The binder covers a broad face of its target, a DUF4440 domain-containing protein, where strands lined with aromatic and aliphatic side chains meet nearby helices and loops. It is an 88-residue minibinder that reaches this surface with its N-terminal loop, its strands and their connecting loops.

Target sequence: MAGYWRSDSLRFVSTQGITYGWQATLDRYRQRYPDAASRGTLRFEIVSTELLSDDSAFLVGRFFLTRPEKGDADGYFTLLWRKIDGAWVIVVDHTG

Starting binder: LPNPPFNAVSGSVNYKGKKFEVLAIYGEYDPAPNYSFIFIYKRRLLDLELSYKEGKKLRKLLEENAGKSPEIFLSEESKKEIEKFLKQ

Here is the predicted structure of the unmutated complex.
Amino acid sequence: MAGYWRSDSLRFVSTQGITYGWQATLDRYRQRYPDAASRGTLRFEIVSTELLSDDSAFLVGRFFLTRPEKGDADGYFTLLWRKIDGAWVIVVDHTG
Amino acid sequence: LPNPPFNAVSGSVNYKGKKFEVLAIYGEYDPAPNYSFIFIYKRRLLDLELSYKEGKKLRKLLEENAGKSPEIFLSEESKKEIEKFLKQ
Repeated sequence: MAGYWRSDSLRFVSTQGITYGWQATLDRYRQRYPDAASRGTLRFEIVSTELLSDDSAFLVGRFFLTRPEKGDADGYFTLLWRKIDGAWVIVVDHTG
Repeated sequence: LPNPPFNAVSGSVNYKGKKFEVLAIYGEYDPAPNYSFIFIYKRRLLDLELSYKEGKKLRKLLEENAGKSPEIFLSEESKKEIEKFLKQ
């Protein structure tokens, strides 16, 4: 969760709904991916990027998850970045 | 959640006197197969996929130099991409 906005306003969006806040998102990741086998090996491809303003950027990507025992997965994701207090952080992560 | 968490890092670097802001995402586990970097210069974006070895060096440089703009060292392949980008 390094590089994510440390705020209750962080949004993580998926087919199962929205998780609000940095800590709640971390807690859900820990519950979903408790060990190395469930976490696997994660590769990315950038599909597109755009500067929306001097302090906001939008990234569309594709992920590829390899898990020899639990099965592979892939999908698309988007990240909204903002520059807050001089640092670029992810403020919205949407996968699904 | 359909994928494991990303890790991200951001910062600034200098390349031949030019300041770039850098955003990166990478996998939670080392060695990750790749790093995805976004270089920002004068409102333009350059996307680079770096090898594990080169990406790890750049990530560590950013982490170790928070609030600074260290000079970046790149492979010849990555230099060609940045030089092409700068010509545009």

All structures and outcomes here are computed predictions of the interface, not measurements. Each mutant is compared with the reference, the best design so far, and its mutations carry forward only if it becomes the new reference.

## Mutant 1

Problem: How would methionine in place of Phe6, in the binder's N-terminal loop, change engagement with the target?

Solution: It strengthens predicted engagement, and this mutant becomes the reference. Phenylalanine lies against the target's Leu42, Phe44 and Leu79; methionine trades Leu42 for Phe77. A flexible hydrophobic chain may fit this patch better than a rigid ring. Nearby, binder Asn3 gains a hydrogen bond to the target's Val13 backbone, while binder Pro2 loses one to target Tyr33.

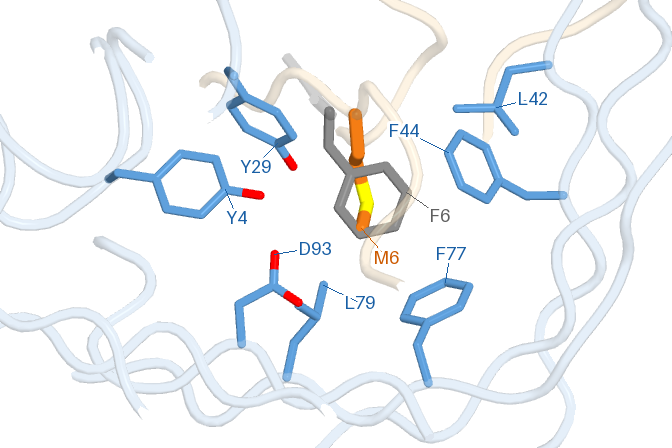
Methionine (orange) in place of Phe6 (gray), with target residues in blue, including Leu42, Phe44, Phe77 and Leu79. Throughout, dashed lines are the polar contacts of just the one model drawn; a bond that most other predictions lack is treated as absent in the text.

## Mutant 2

Problem: With valine in place of Pro5, in the same loop, does the binder hold on any differently?

Solution: Yes, it is predicted to lose some hold. Proline nestles among the target's Tyr33, Arg39, Leu42 and Leu65, whereas valine meets Met1, Phe12 and Tyr29 instead. Proline's ring restricts the backbone and probably helps seat the loop.

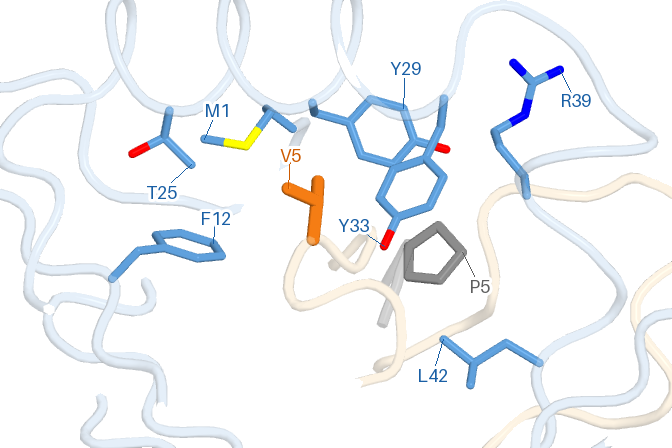
Valine in place of Pro5, with target Met1, Phe12, Tyr29, Tyr33, Arg39 and Leu42.

## Mutant 3

Problem: Might valine in place of Leu1, at the binder's tip, make it a weaker binder?

Solution: Not weaker, just about equivalent in the prediction. Leucine only grazes the target's Arg32. Valine touches target Phe63 and hydrogen-bonds through its backbone to Thr15, with no evident benefit.

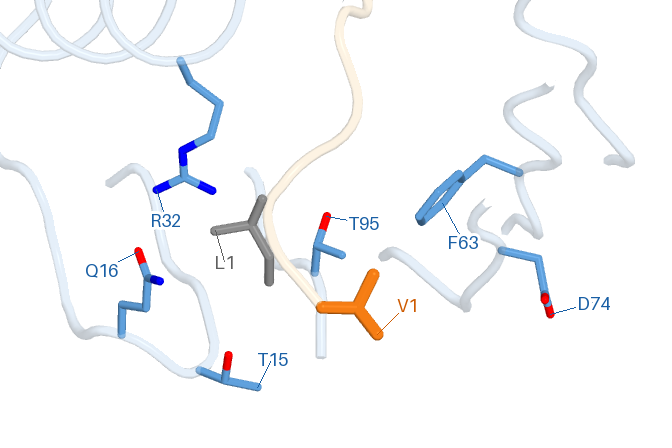
Valine in place of Leu1, with target Thr15, Arg32 and Phe63.

## Mutant 4

Problem: How would glutamine in place of Glu21, on the binder's second strand, change engagement?

Solution: Computed engagement is essentially unchanged. Glutamate forms a salt bridge with the target's Lys83 and a hydrogen bond with Trp88. Neutral glutamine loses both but still rests against Trp88, suggesting that the charge matters little.

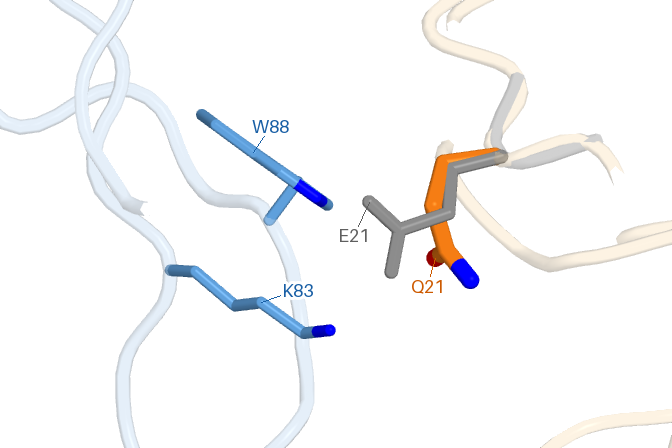
Glutamine in place of Glu21, with target Lys83 and Trp88.

## Mutant 5

Problem: If the binder's N-terminal loop has leucine in place of Pro4, does its hold change?

Solution: Not really; the predicted hold is much as before. Leucine keeps proline's contacts with the target's Leu42, Phe63 and Thr95 and adds Phe77, but loses the backbone hydrogen bond to Tyr29. The gain and loss may offset each other.

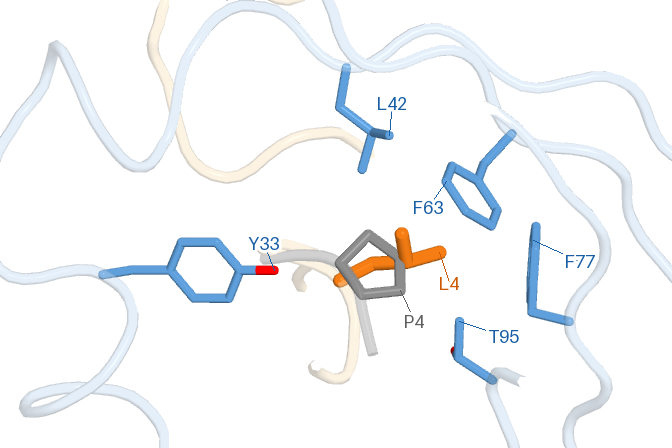
Leucine in place of Pro4, with target Leu42, Phe63, Phe77 and Thr95.

## Mutant 6

Problem: Would leucine in place of Ile25, on the second strand, make this a weaker binder?

Solution: No, it is modelled as roughly equivalent. Isoleucine touches the target's Phe44 and Phe77; leucine keeps Phe44 and shifts toward Leu59, Leu79 and Trp81. This hydrophobic surface seems to accept either shape.

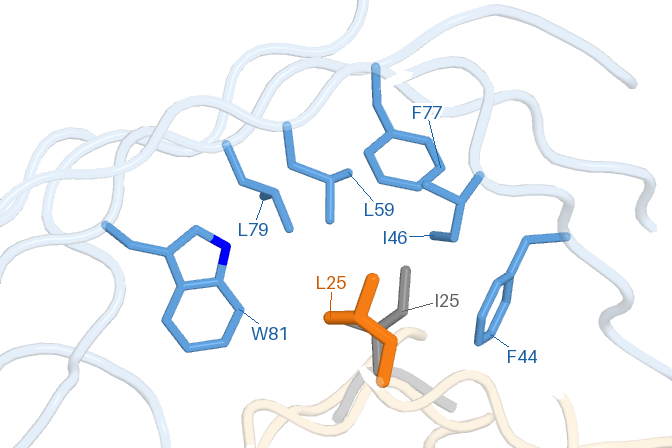
Leucine in place of Ile25, with target Phe44, Leu59, Phe77, Leu79 and Trp81.

## Mutant 7

Problem: How would aspartate in place of the binder's Glu21 affect engagement?

Solution: It leaves predicted engagement about the same. The shorter acid keeps the salt bridge to the target's Lys83 and the hydrogen bond and packing with Trp88. All three side chains tried here touch Trp88, and none stands out.

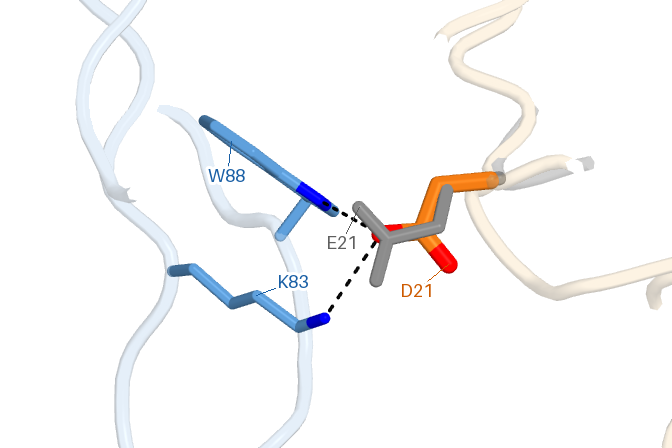
Aspartate in place of Glu21, with target Lys83 and Trp88.

## Mutant 8

Problem: Does the binder hold on differently with leucine in place of Pro4, tryptophan in place of Ile25, valine in place of Arg43 and histidine in place of Asp47?

Solution: Yes, its predicted hold is far poorer. Binder Leu4 leaves proline's site by the target's Leu42, Phe63 and Thr95. On the second strand, Trp25 keeps target Phe44 but exchanges Phe77 for Ile46 and Trp81. The binder's loop residue Val43 cannot make the salt bridge to target Asp54, and its fourth-strand His47 loses target Thr49. Leucine alone was tolerated at position 4, so the other mutations or their combination are probably responsible, perhaps through tryptophan's bulk.

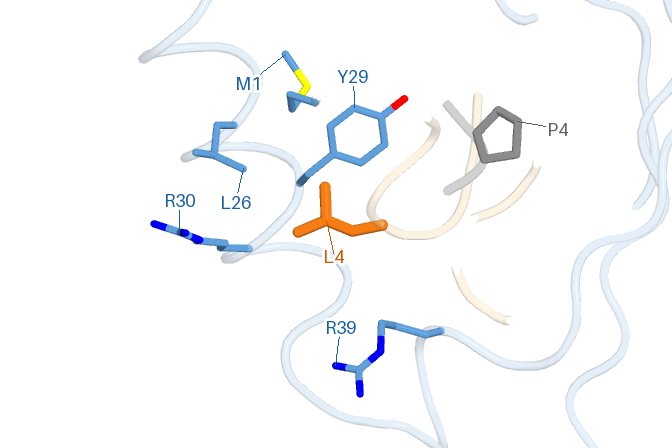
Leucine in place of Pro4, with the old binder laid onto the new pose, near target Tyr29 and Arg39.

## Mutant 9

Problem: Might proline in place of Asp47, on the fourth strand, give a weaker binder?

Solution: No, the two are expected to bind about equally. Proline keeps aspartate's contact with the target's Ile46 but gives up the packing and hydrogen bond with Thr49, which appear dispensable.

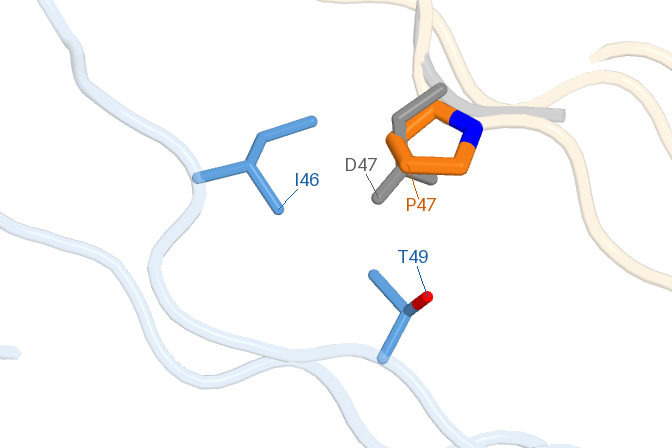
Proline in place of Asp47, with target Ile46 and Thr49.

## Mutant 10

Problem: How would tryptophan in place of Ile40, on the binder's third strand, change engagement?

Solution: It weakens predicted engagement. Both side chains touch the target's Leu51 and Trp88, so local contacts do not explain the result. Farther away, binder Pro5 loses target Arg39 and Leu42, and binder Pro4 loses target Thr95. The large ring may shift the binder enough to unseat that loop.

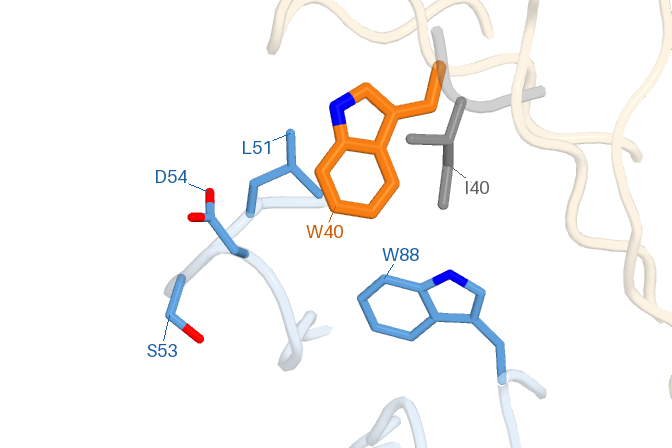
Tryptophan in place of Ile40, with target Leu51 and Trp88.

## Mutant 11

Problem: With glutamine in place of Ala8, on the first strand, is the binder's hold any different?

Solution: Yes, it loses hold in the model. Alanine sits against the target's Gly3, joined by a backbone hydrogen bond. Glutamine moves that bond to target Ala2, reaches Trp81 and Ile90, and bonds to the Trp88 backbone. However, binder Pro5 leaves target Arg39, Leu42 and Leu65. Making room for the longer side chain probably costs more than its new contacts return.

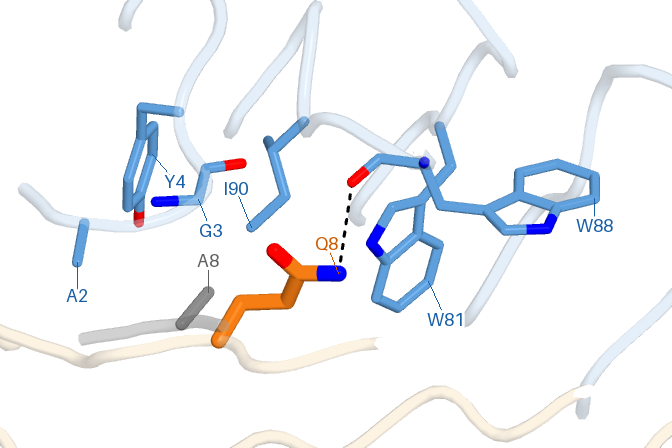
Glutamine in place of Ala8, with target Ala2, Gly3, Trp81, Trp88 and Ile90.

## Mutant 12

Problem: Would serine in place of Pro33, in the loop before the third strand, make this a weaker binder?

Solution: Not weaker; predicted to be stronger, in fact, and it becomes the reference. Proline leans on the target's Thr41, Leu42 and Arg43, while serine hydrogen-bonds to the Leu42 backbone. Binder Asp30 also gains a hydrogen bond to target Thr41, and binder Asn34 meets target Arg43. A small polar residue may let this loop settle against the target strand's polar groups.

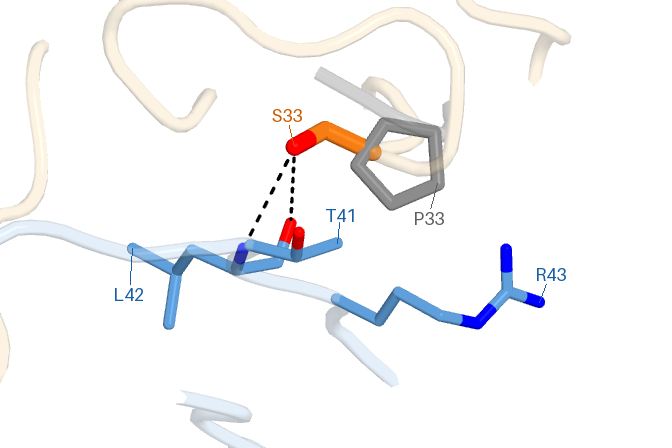
Serine in place of Pro33, with target Thr41, Leu42 and Arg43.

## Mutant 13

Problem: How does the binder's engagement change with phenylalanine in place of Tyr29, glutamine in place of Arg43, valine in place of Leu45 and methionine in place of Glu49?

Solution: Computed engagement stays about level. In the binder's loops, Phe29 loses target Arg39, and Gln43 replaces the salt bridge to target Asp54 with a hydrogen bond. On its fourth strand, Val45 keeps target Thr49 and Leu51 but loses Glu50, while Met49 trades a bond to the target's Ile46 backbone for packing along Phe44, Glu45 and Ile46. Individual effects may be small or may cancel.

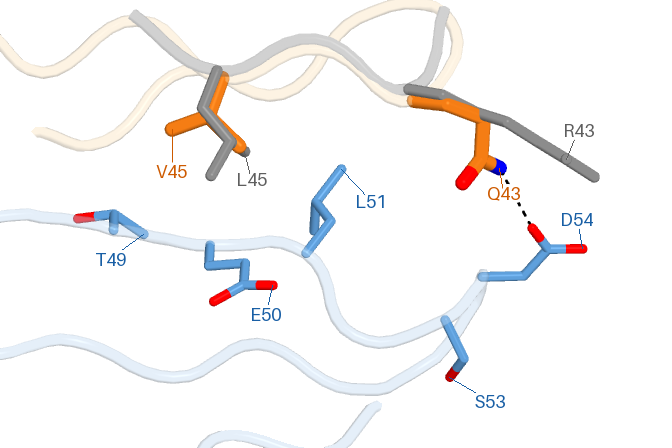
Valine in place of Leu45 and glutamine in place of Arg43, with target Thr49, Glu50, Leu51 and Asp54.

## Mutant 14

Problem: Does aspartate in place of Glu83, in the binder's second helix, alter its hold?

Solution: Not really; the prediction is much the same. Neither acid makes lasting contact with the target.

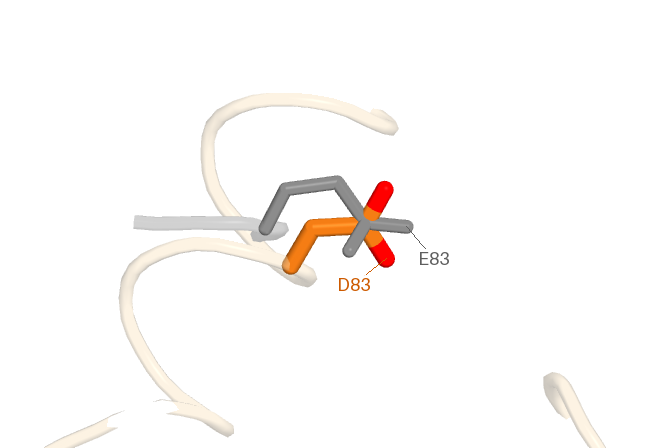
Aspartate in place of Glu83, with no target residue close enough to draw.

## Mutant 15

Problem: Might the binder be weaker with alanine in place of Ser36, threonine in place of Ile38, valine in place of Ser69 and aspartate in place of Glu83?

Solution: It is predicted to be stronger, and all four mutations enter the reference. On the binder's third strand, Ala36 touches target Ile46 as serine did, while Thr38 only brushes target Thr49 and Leu59, which isoleucine pressed against. Binder positions 69 and 83 remain off the interface. Elsewhere, binder Pro5 gains target Tyr29 and binder Ile25 gains target Leu79, although binder Glu21 loses its polar bonds. Smaller strand residues may permit closer seating, but no single mutation can be credited; Asp83 alone made no clear difference.

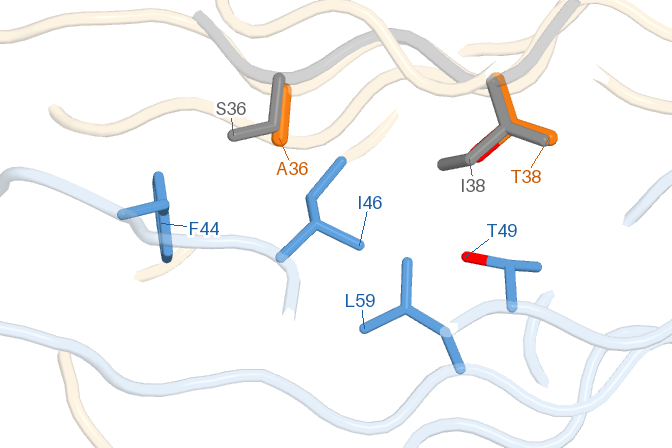
Threonine in place of Ile38 and alanine in place of Ser36, with target Ile46, Thr49 and Leu59.

## Mutant 16

Problem: How would phenylalanine in place of Leu1, asparagine in place of Met6, glutamate in place of Leu23 and methionine in place of Arg44 change the binder's engagement?

Solution: They greatly weaken predicted engagement. Binder Asn6 abandons the target's Phe44, Phe77 and Leu79. Binder Phe1 loses leucine's bond to target Thr15 and moves onto Leu42, Phe44 and Phe77, while binder Asn3 loses its bonds to target Val13 and Thr95. On the second strand, Glu23 puts a charge where leucine met the target's Trp81 and Trp88. Binder Met44, like arginine, only skims target Leu51. Polar groups replacing hydrophobic ones are a plausible cause, though no mutation is tested alone.

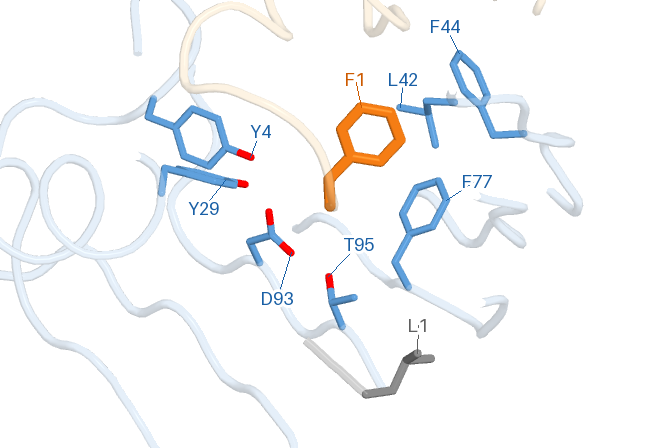
Phenylalanine in place of Leu1, with the old binder laid onto the new pose, near target Leu42, Phe44, Phe77 and Thr95.

## Mutant 17

Problem: With serine in place of Leu45, on the fourth strand, does the binder hold on differently?

Solution: Not appreciably, according to the model. Leucine spans the target's Thr49, Glu50 and Leu51; serine keeps only Leu51. Binder Thr38 picks up target Thr49, which may compensate.

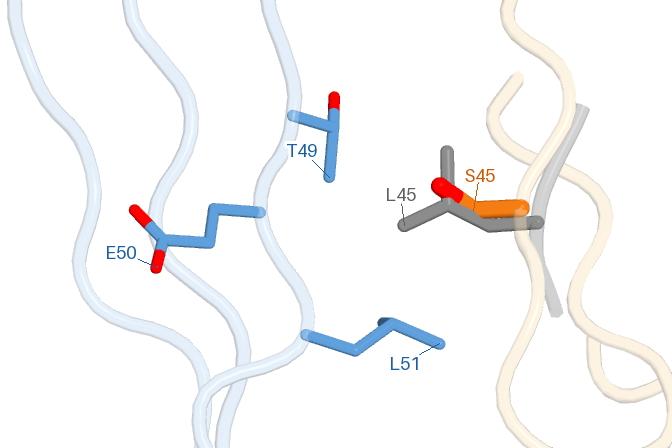
Serine in place of Leu45, with target Thr49, Glu50 and Leu51.

## What the target wants

The best design is mutant 15, which ranks far above the start and has a confidently predicted interface. It carries Met6, Ser33, Ala36, Thr38, Val69 and Asp83.

Final binder: LPNPPMNAVSGSVNYKGKKFEVLAIYGEYDPASNYAFTFIYKRRLLDLELSYKEGKKLRKLLEENAGKVPEIFLSEESKKEIDKFLKQ

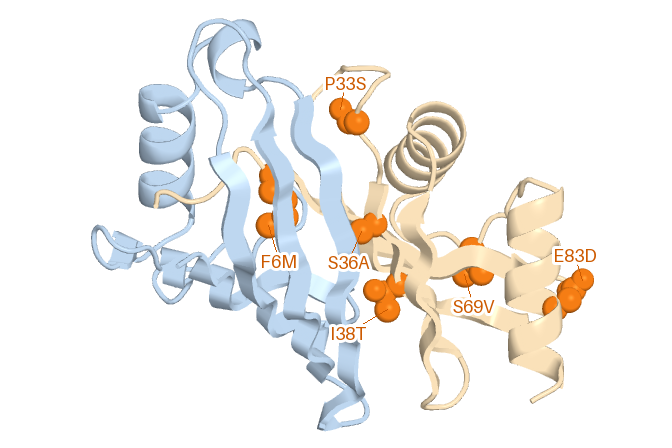
The final complex, with the target pale blue, the binder pale orange and side chains that differ from the start as orange spheres.

The predictions favor a well-seated N-terminal loop, with proline at binder position 5 against the target's Tyr33, Arg39, Leu42 and Leu65, and methionine at position 6 against its Phe44, Phe77 and Leu79. They favor small alanine at binder position 8, beside target Gly3, and medium aliphatic side chains at positions 23, 25 and 40, covering the target's Phe44, Leu51, Trp81 and Trp88. Serine is preferred to proline at binder position 33, and the smaller residues at 36 and 38 are supported only as part of a group.

Binder positions 1, 4, 21, 45 and 47 tolerate the single mutations tried, and the salt bridge to target Lys83 appears optional. The predictions argue against valine at binder position 5, added bulk at 8 or 40 and, less certainly, tryptophan at 25 or polar residues at 6 and 23. New contacts seem to be worth little if they displace the N-terminal loop.